Replacements in a minibinder against the phosphocarrier protein HPr

The target is HPr, the phosphocarrier protein of the phosphotransferase system, from Desulfovibrionaceae.

Target sequence: MNSQATRHEDSGEPPAVLRHVCVLDEMGLHARPAARLAQEAQKFSADIRLVSGKQEVDAKSILDILTLAVGNGAKVAIKAVGEDAEEAIEHLERLFRNKFQED

Starting binder sequence: DEEFEELEKLDDEDFLLVIADRLMELREELENGGSNSGRAIRILKRFRKFLKKRLKHIEDDDLKFIARELIKIIEELERRIRNQ

A model of the two together, with the target as the first chain:
Amino acid sequence: MNSQATRHEDSGEPPAVLRHVCVLDEMGLHARPAARLAQEAQKFSADIRLVSGKQEVDAKSILDILTLAVGNGAKVAIKAVGEDAEEAIEHLERLFRNKFQED
Amino acid sequence: DEEFEELEKLDDEDFLLVIADRLMELREELENGGSNSGRAIRILKRFRKFLKKRLKHIEDDDLKFIARELIKIIEELERRIRNQ
Repeated sequence: MNSQATRHEDSGEPPAVLRHVCVLDEMGLHARPAARLAQEAQKFSADIRLVSGKQEVDAKSILDILTLAVGNGAKVAIKAVGEDAEEAIEHLERLFRNKFQED
Repeated sequence: DEEFEELEKLDDEDFLLVIADRLMELREELENGGSNSGRAIRILKRFRKFLKKRLKHIEDDDLKFIARELIKIIEELERRIRNQ
């Protein structure tokens, strides 16, 4: 009971897997690619963030992804923390590379 | 309501994007502590109703996913307002 409560800090720095990707879709990260990204990100237990400039948003939230408002050619970082972070990063990187197209 | 009749005339994707834009604006207002809780709840209930009605007729799986996620976000925002 009396252990010191961990501070609630967003700036904590657990090990993270980070990968830079480029938005190749001609219309940017619009509704359909954003849906695919959120849906696929939700399959992983890792905390997954998209980083563009100073903005960092939850990759599992469609509204957050749309808030990022990134266009064609934008450079985005995928940051993941968790047991399956490397699997998540590899999977999501393929989505960006394939322009979120189905097989 | 004339504004909502115009919203219903949009195709599925545009309909969802307009609602998403409105939700982004409302979420930002709530985070800044400036939104009227009663007005916010009324707007959220209205958008949820429009989403649920439209969802019955959306055929595209990606757009269905978006609609369902926006509904979840609306419900989360309503809970957040009630807990303030």

All structures are computed models, and all effects on binding are predicted from them rather than measured.

1. The mutant L63V+I66L is far inferior to the starting design by the score. Binder Ile66, in helix 4, originally rests against target Ala31, Ala35 and Ile62, while binder Leu63 has no consistent partner. The mutant cannot be placed reliably on the target. The shape of isoleucine may matter, but neither replacement is tested alone.

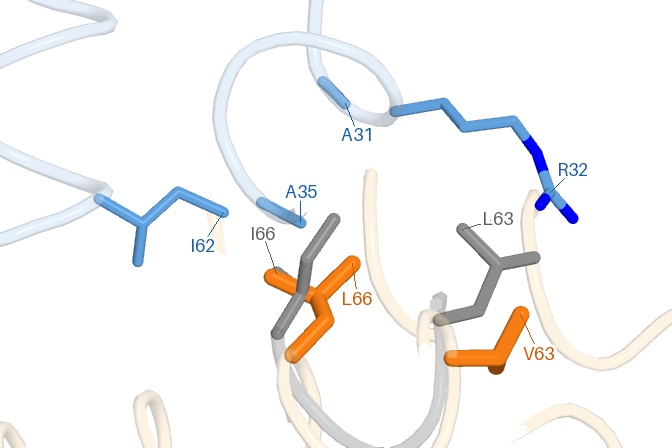
L63V+I66L near target Ala31, Arg32, Ala35 and Ile62, with old side chains gray, new ones orange and target residues blue. These views use one predicted model apiece and draw its polar contacts as dashes; the discussion ignores those that don't recur across predictions.

2. By the score, E13Y+F65I is greatly inferior to the starting design. Before the change, binder Glu13 in helix 2 touches target Ala31, and binder Phe65 in helix 4 covers target Ala35, Ala38, Gln39 and Gln42. No dependable complex emerges. Loss of the broad ring is a plausible cause, although Tyr13 may contribute.

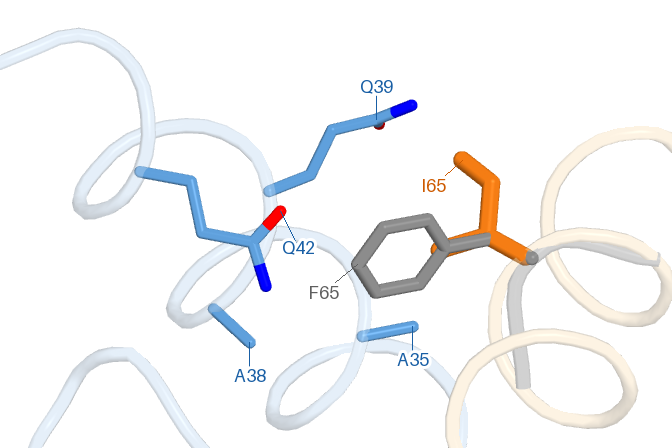
F65I, overlaid on the earlier pose, with target Ala35, Ala38, Gln39 and Gln42.

3. M24D is superior to the starting design by the score and is carried forward. Binder Met24, in helix 2, lies against target Leu63 and Thr67. The shorter, charged aspartate keeps only Thr67, and binder Leu23 also loses its packing against target Leu63. These contacts do not explain the gain.

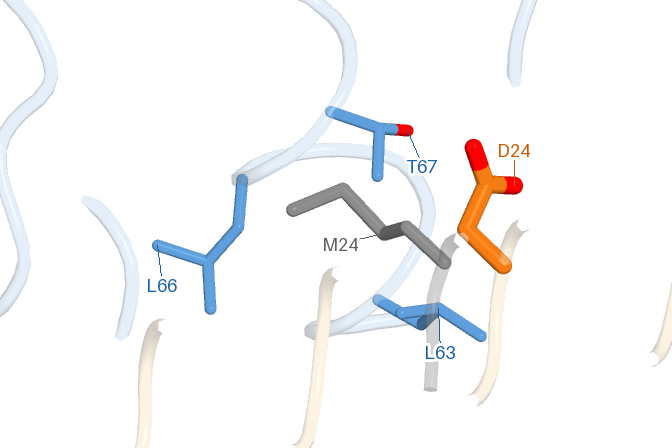
M24D with target Leu63, Leu66 and Thr67.

4. Against the best design so far, which now carries M24D, A20V+R27F is far inferior by the score. In helix 2, binder Ala20 grazes target Leu63 and Leu66, while binder Arg27 leans on target Leu63 and forms a salt bridge with Asp64. The mutant's placement is uncertain, possibly because phenylalanine cannot supply the charge or because valine crowds the interface.

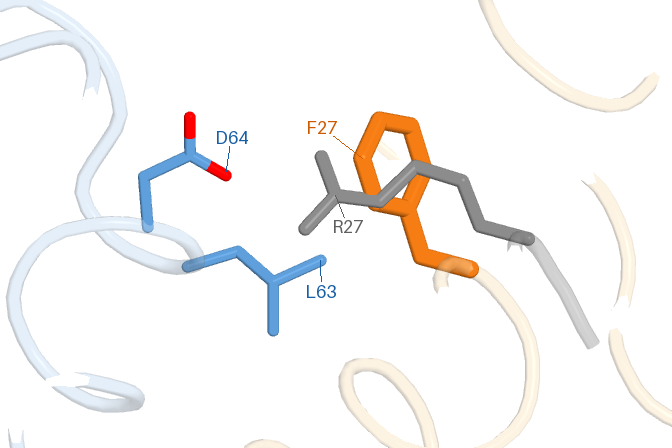
R27F beside target Leu63 and Asp64.

5. F65S is far inferior by the score to the best design so far. The ring of binder Phe65 spans target Ala35, Ala38, Gln39 and Gln42, and with serine the model finds no convincing arrangement. This single replacement suggests that a small polar group cannot provide the cover that this helical surface needs.

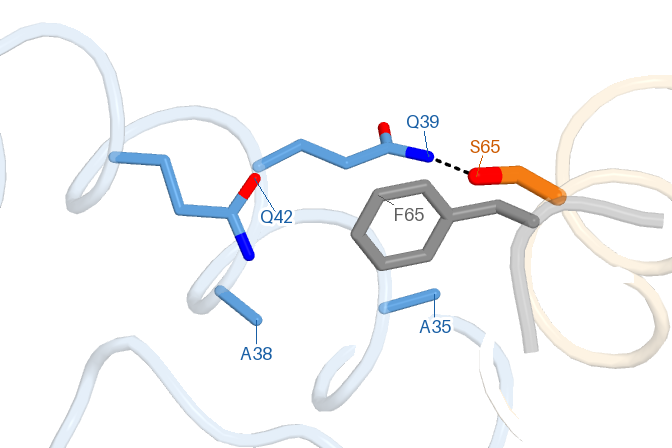
F65S facing target Ala35, Ala38, Gln39 and Gln42.

6. With E69V, the mutant is much inferior by the score. Binder Glu69, in helix 4, hydrogen-bonds to target Gln42 and lies along target Ile62, whereas the valine mutant has no reliable binding position. Valine is shorter and its side chain cannot hydrogen-bond, so reach, polarity or both probably matter.

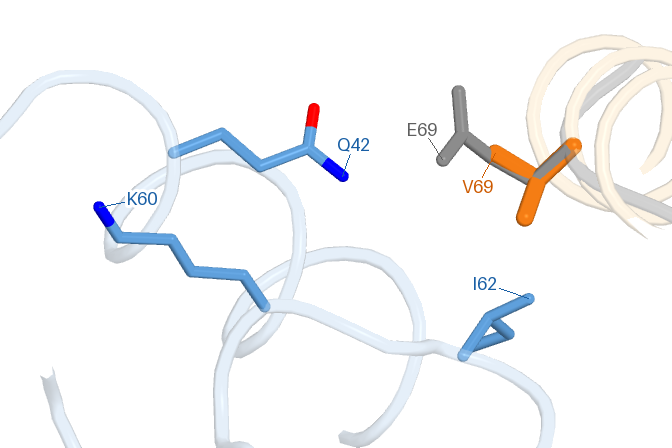
E69V, overlaid on the earlier pose, with target Gln42, Lys60 and Ile62.

7. The score rates D62Y inferior. In the best design so far, binder Asp62 in helix 4 contacts target Arg32 and Ala35, forming a salt bridge with the arginine. Tyrosine touches both, extends to target Arg36 and Gln39, and hydrogen-bonds to target Glu102. The wider contact apparently does not make up for the lost charge pair.

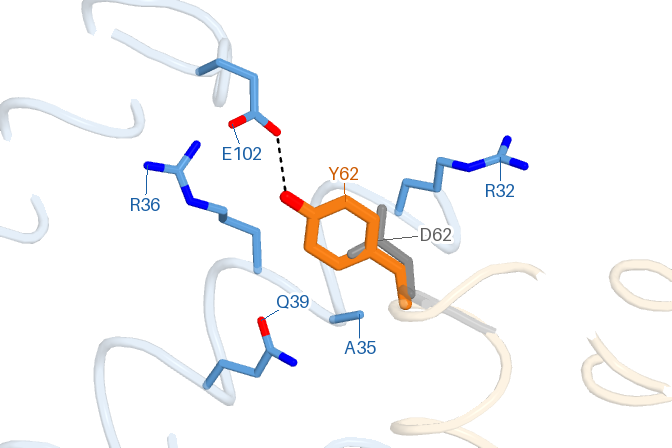
D62Y among target Arg32, Ala35, Arg36, Gln39 and Glu102.

8. L23N+D24N is far inferior by the score. Binder position 23 only brushes target Leu63, whether leucine or asparagine. At binder position 24, packing against target Thr67 gives way to glancing contact with Leu63 and Thr67. The cost may come from this looser fit, the lost charge or the removal of a hydrophobic side chain from helix 2.

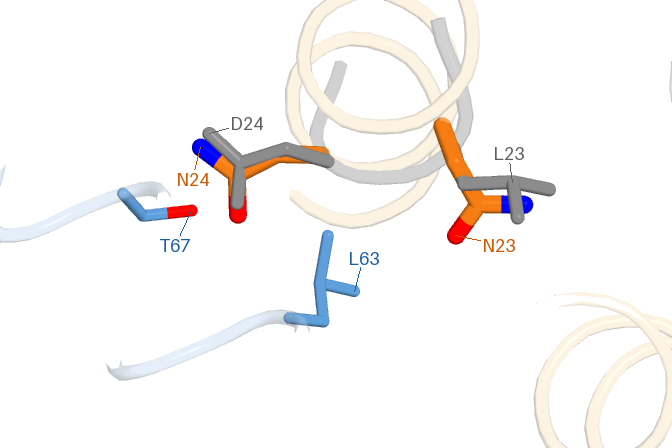
L23N+D24N near target Leu63 and Thr67.

9. Relative to the best design so far, D24N+I66Y is greatly inferior by the score. Binder Asn24 shifts from target Thr67 to Leu63 and hydrogen-bonds to its backbone, and binder Leu23 regains that leucine. Binder Tyr66 retains target Ala31, Ala35 and Ile62 and adds Leu66, but binder Glu69 loses target Ile62. The bulky ring may disturb helix 4 packing, though Asn24 could also be responsible.

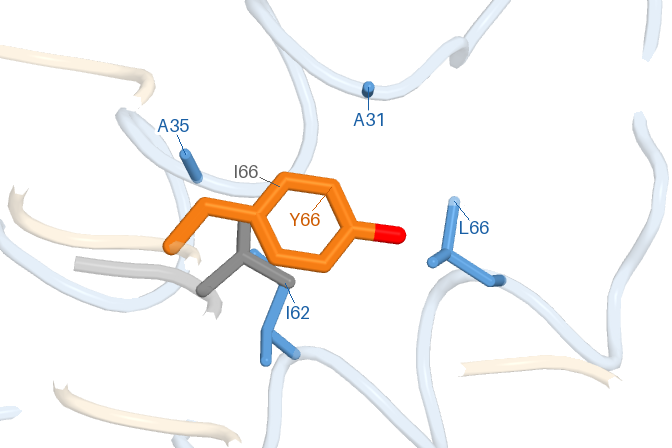
I66Y with target Ala31, Ala35, Ile62 and Leu66.

10. L17K+I73F is comparable by the score to the best design so far and is not kept. Binder Leu17, in helix 2, sits against target Leu66, which lysine only skims. In helix 4, binder Phe73 meets target Leu63 as isoleucine does. Both positions seem tolerant, unless opposing effects cancel.

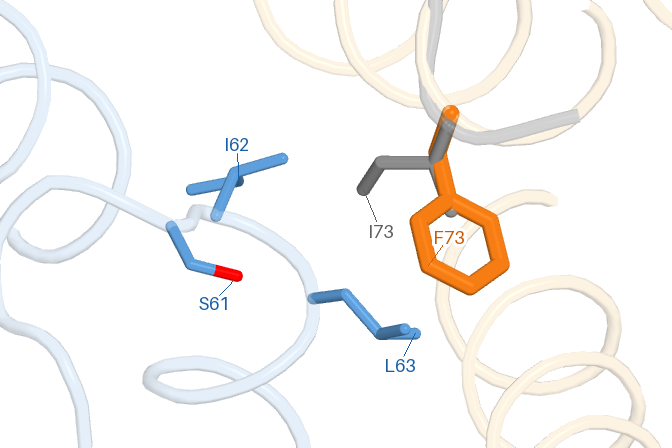
I73F near target Ser61, Ile62 and Leu63.

11. D62Q is inferior by the score. Binder Gln62 still touches target Arg32 but gives up the salt bridge and the contact with target Ala35. Since neutral glutamine and tyrosine both fall short, the negative charge is probably what aspartate contributes.

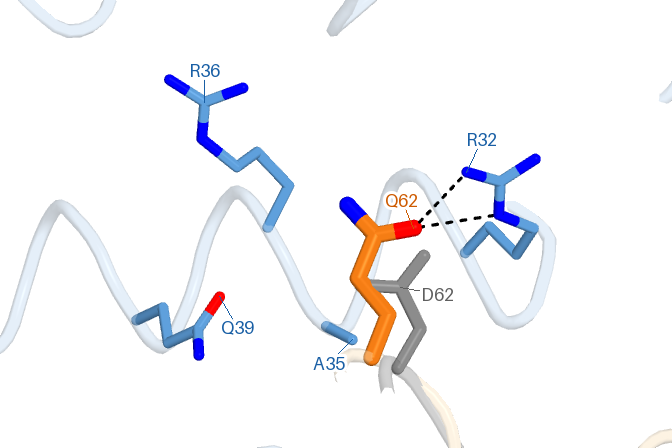
D62Q with target Arg32, Ala35, Arg36 and Gln39.

12. L17R leaves the score about unchanged, and binder Leu17 is retained. Arginine forfeits the packing against target Leu66 and finds no lasting partner, while binder Leu23 returns to target Leu63. Together with the lysine mutant, this suggests that the contact at position 17 is dispensable.

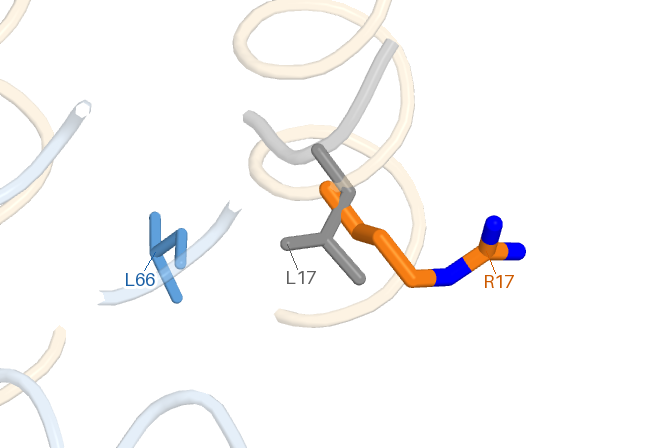
L17R and target Leu66.

13. By the score, R27L+L70Y is far inferior. Leucine cannot reproduce the salt bridge from binder Arg27 to target Asp64, and tyrosine adds bulk in helix 4, where binder Leu70 lightly touches target Ile62 and Leu63. The complex cannot be modelled with confidence, and either replacement could be the cause.

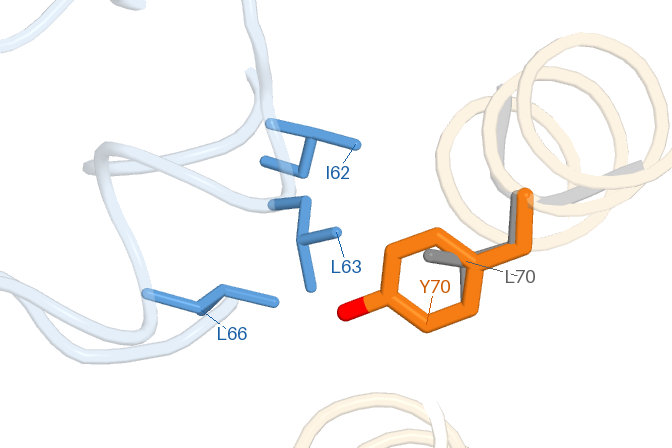
L70Y, overlaid on the earlier pose, with target Ile62, Leu63 and Leu66.

14. The mutant A20E is much inferior by the score. Binder Ala20 is just within reach of target Leu63 and Leu66, and glutamate leaves the binder without a well-defined placement. A longer, charged side chain probably fits poorly beside these leucines and may be repelled by target Asp64.

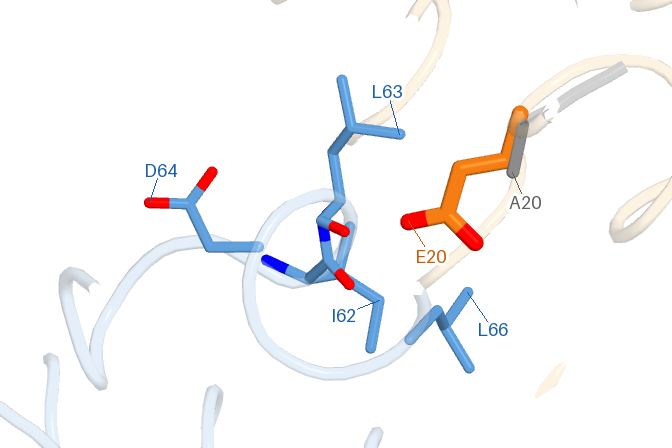
A20E, overlaid on the earlier pose, with target Ile62, Leu63, Asp64 and Leu66.

15. L70N is far inferior by the score to the best design so far. Although binder Leu70 makes only marginal contact with target Ile62 and Leu63, asparagine yields no trustworthy complex. Direct contacts explain little here; leucine may instead support the packing of the binder's own helices.

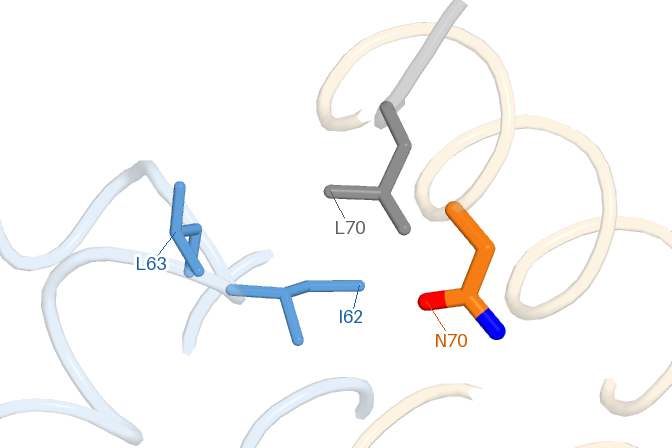
L70N beside target Ile62 and Leu63.

16. S35F+L63F is superior by the score, and both replacements join M24D in the best design so far. Binder position 35, in a loop, has no persistent target contact before or after. In helix 4, binder Leu63 grazes target Ala31, and phenylalanine grazes target Arg32 as well. Such faint contacts do not account for the gain, and neither replacement can be credited alone.

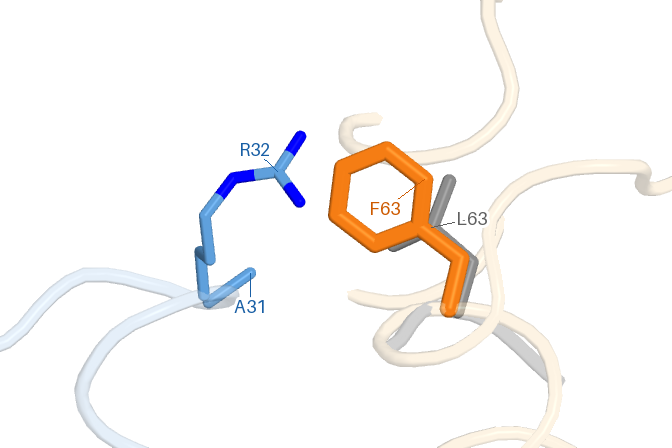
Binder L63F near target Ala31 and Arg32.

17. R80M is about level by the score with the best design so far and is not adopted. Neither arginine nor methionine at this site in binder helix 4 engages the target consistently, which fits the neutral result.

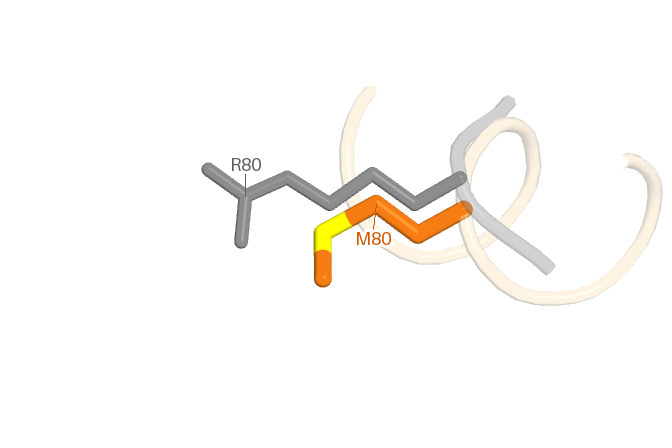
R80M, with no target residue close enough to draw.

The best design overall is M24D+S35F+L63F. It is far superior to the starting design by the score, and its interface is predicted with confidence.

Final binder sequence: DEEFEELEKLDDEDFLLVIADRLDELREELENGGFNSGRAIRILKRFRKFLKKRLKHIEDDDFKFIARELIKIIEELERRIRNQ

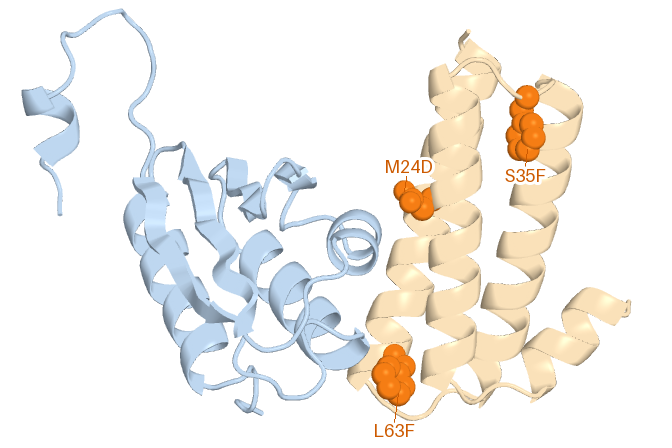
The final complex, with the target pale blue, the binder pale orange and the M24D+S35F+L63F side chains as orange spheres.

The predictions favor a binder whose helix 4 lays aromatic Phe65 across target Ala35, Ala38, Gln39 and Gln42, and fits Ile66 against target Ala31, Ala35 and Ile62. Polar partners surround this patch: binder Asp60 pairs with target Arg32, binder Asp62 pairs with target Arg32 and Arg36, and binder Glu69 hydrogen-bonds to target Gln42. From helix 2, binder Arg27 pairs with target Asp64, and binder Asp24 is preferred to methionine beside target Thr67. Binder Leu23 and a hydrophobic residue at position 73 cover target Leu63.

The predictions also favor binder Phe35 and Phe63 together, while position 17 accepts basic side chains. They disfavor a small polar residue at binder position 65, neutral residues at 62, valine at 69, a larger or acidic residue at 20 and a polar one at 70. Keeping binder Leu23, Arg27 and Ile66 appears prudent, although that evidence comes only from combined replacements.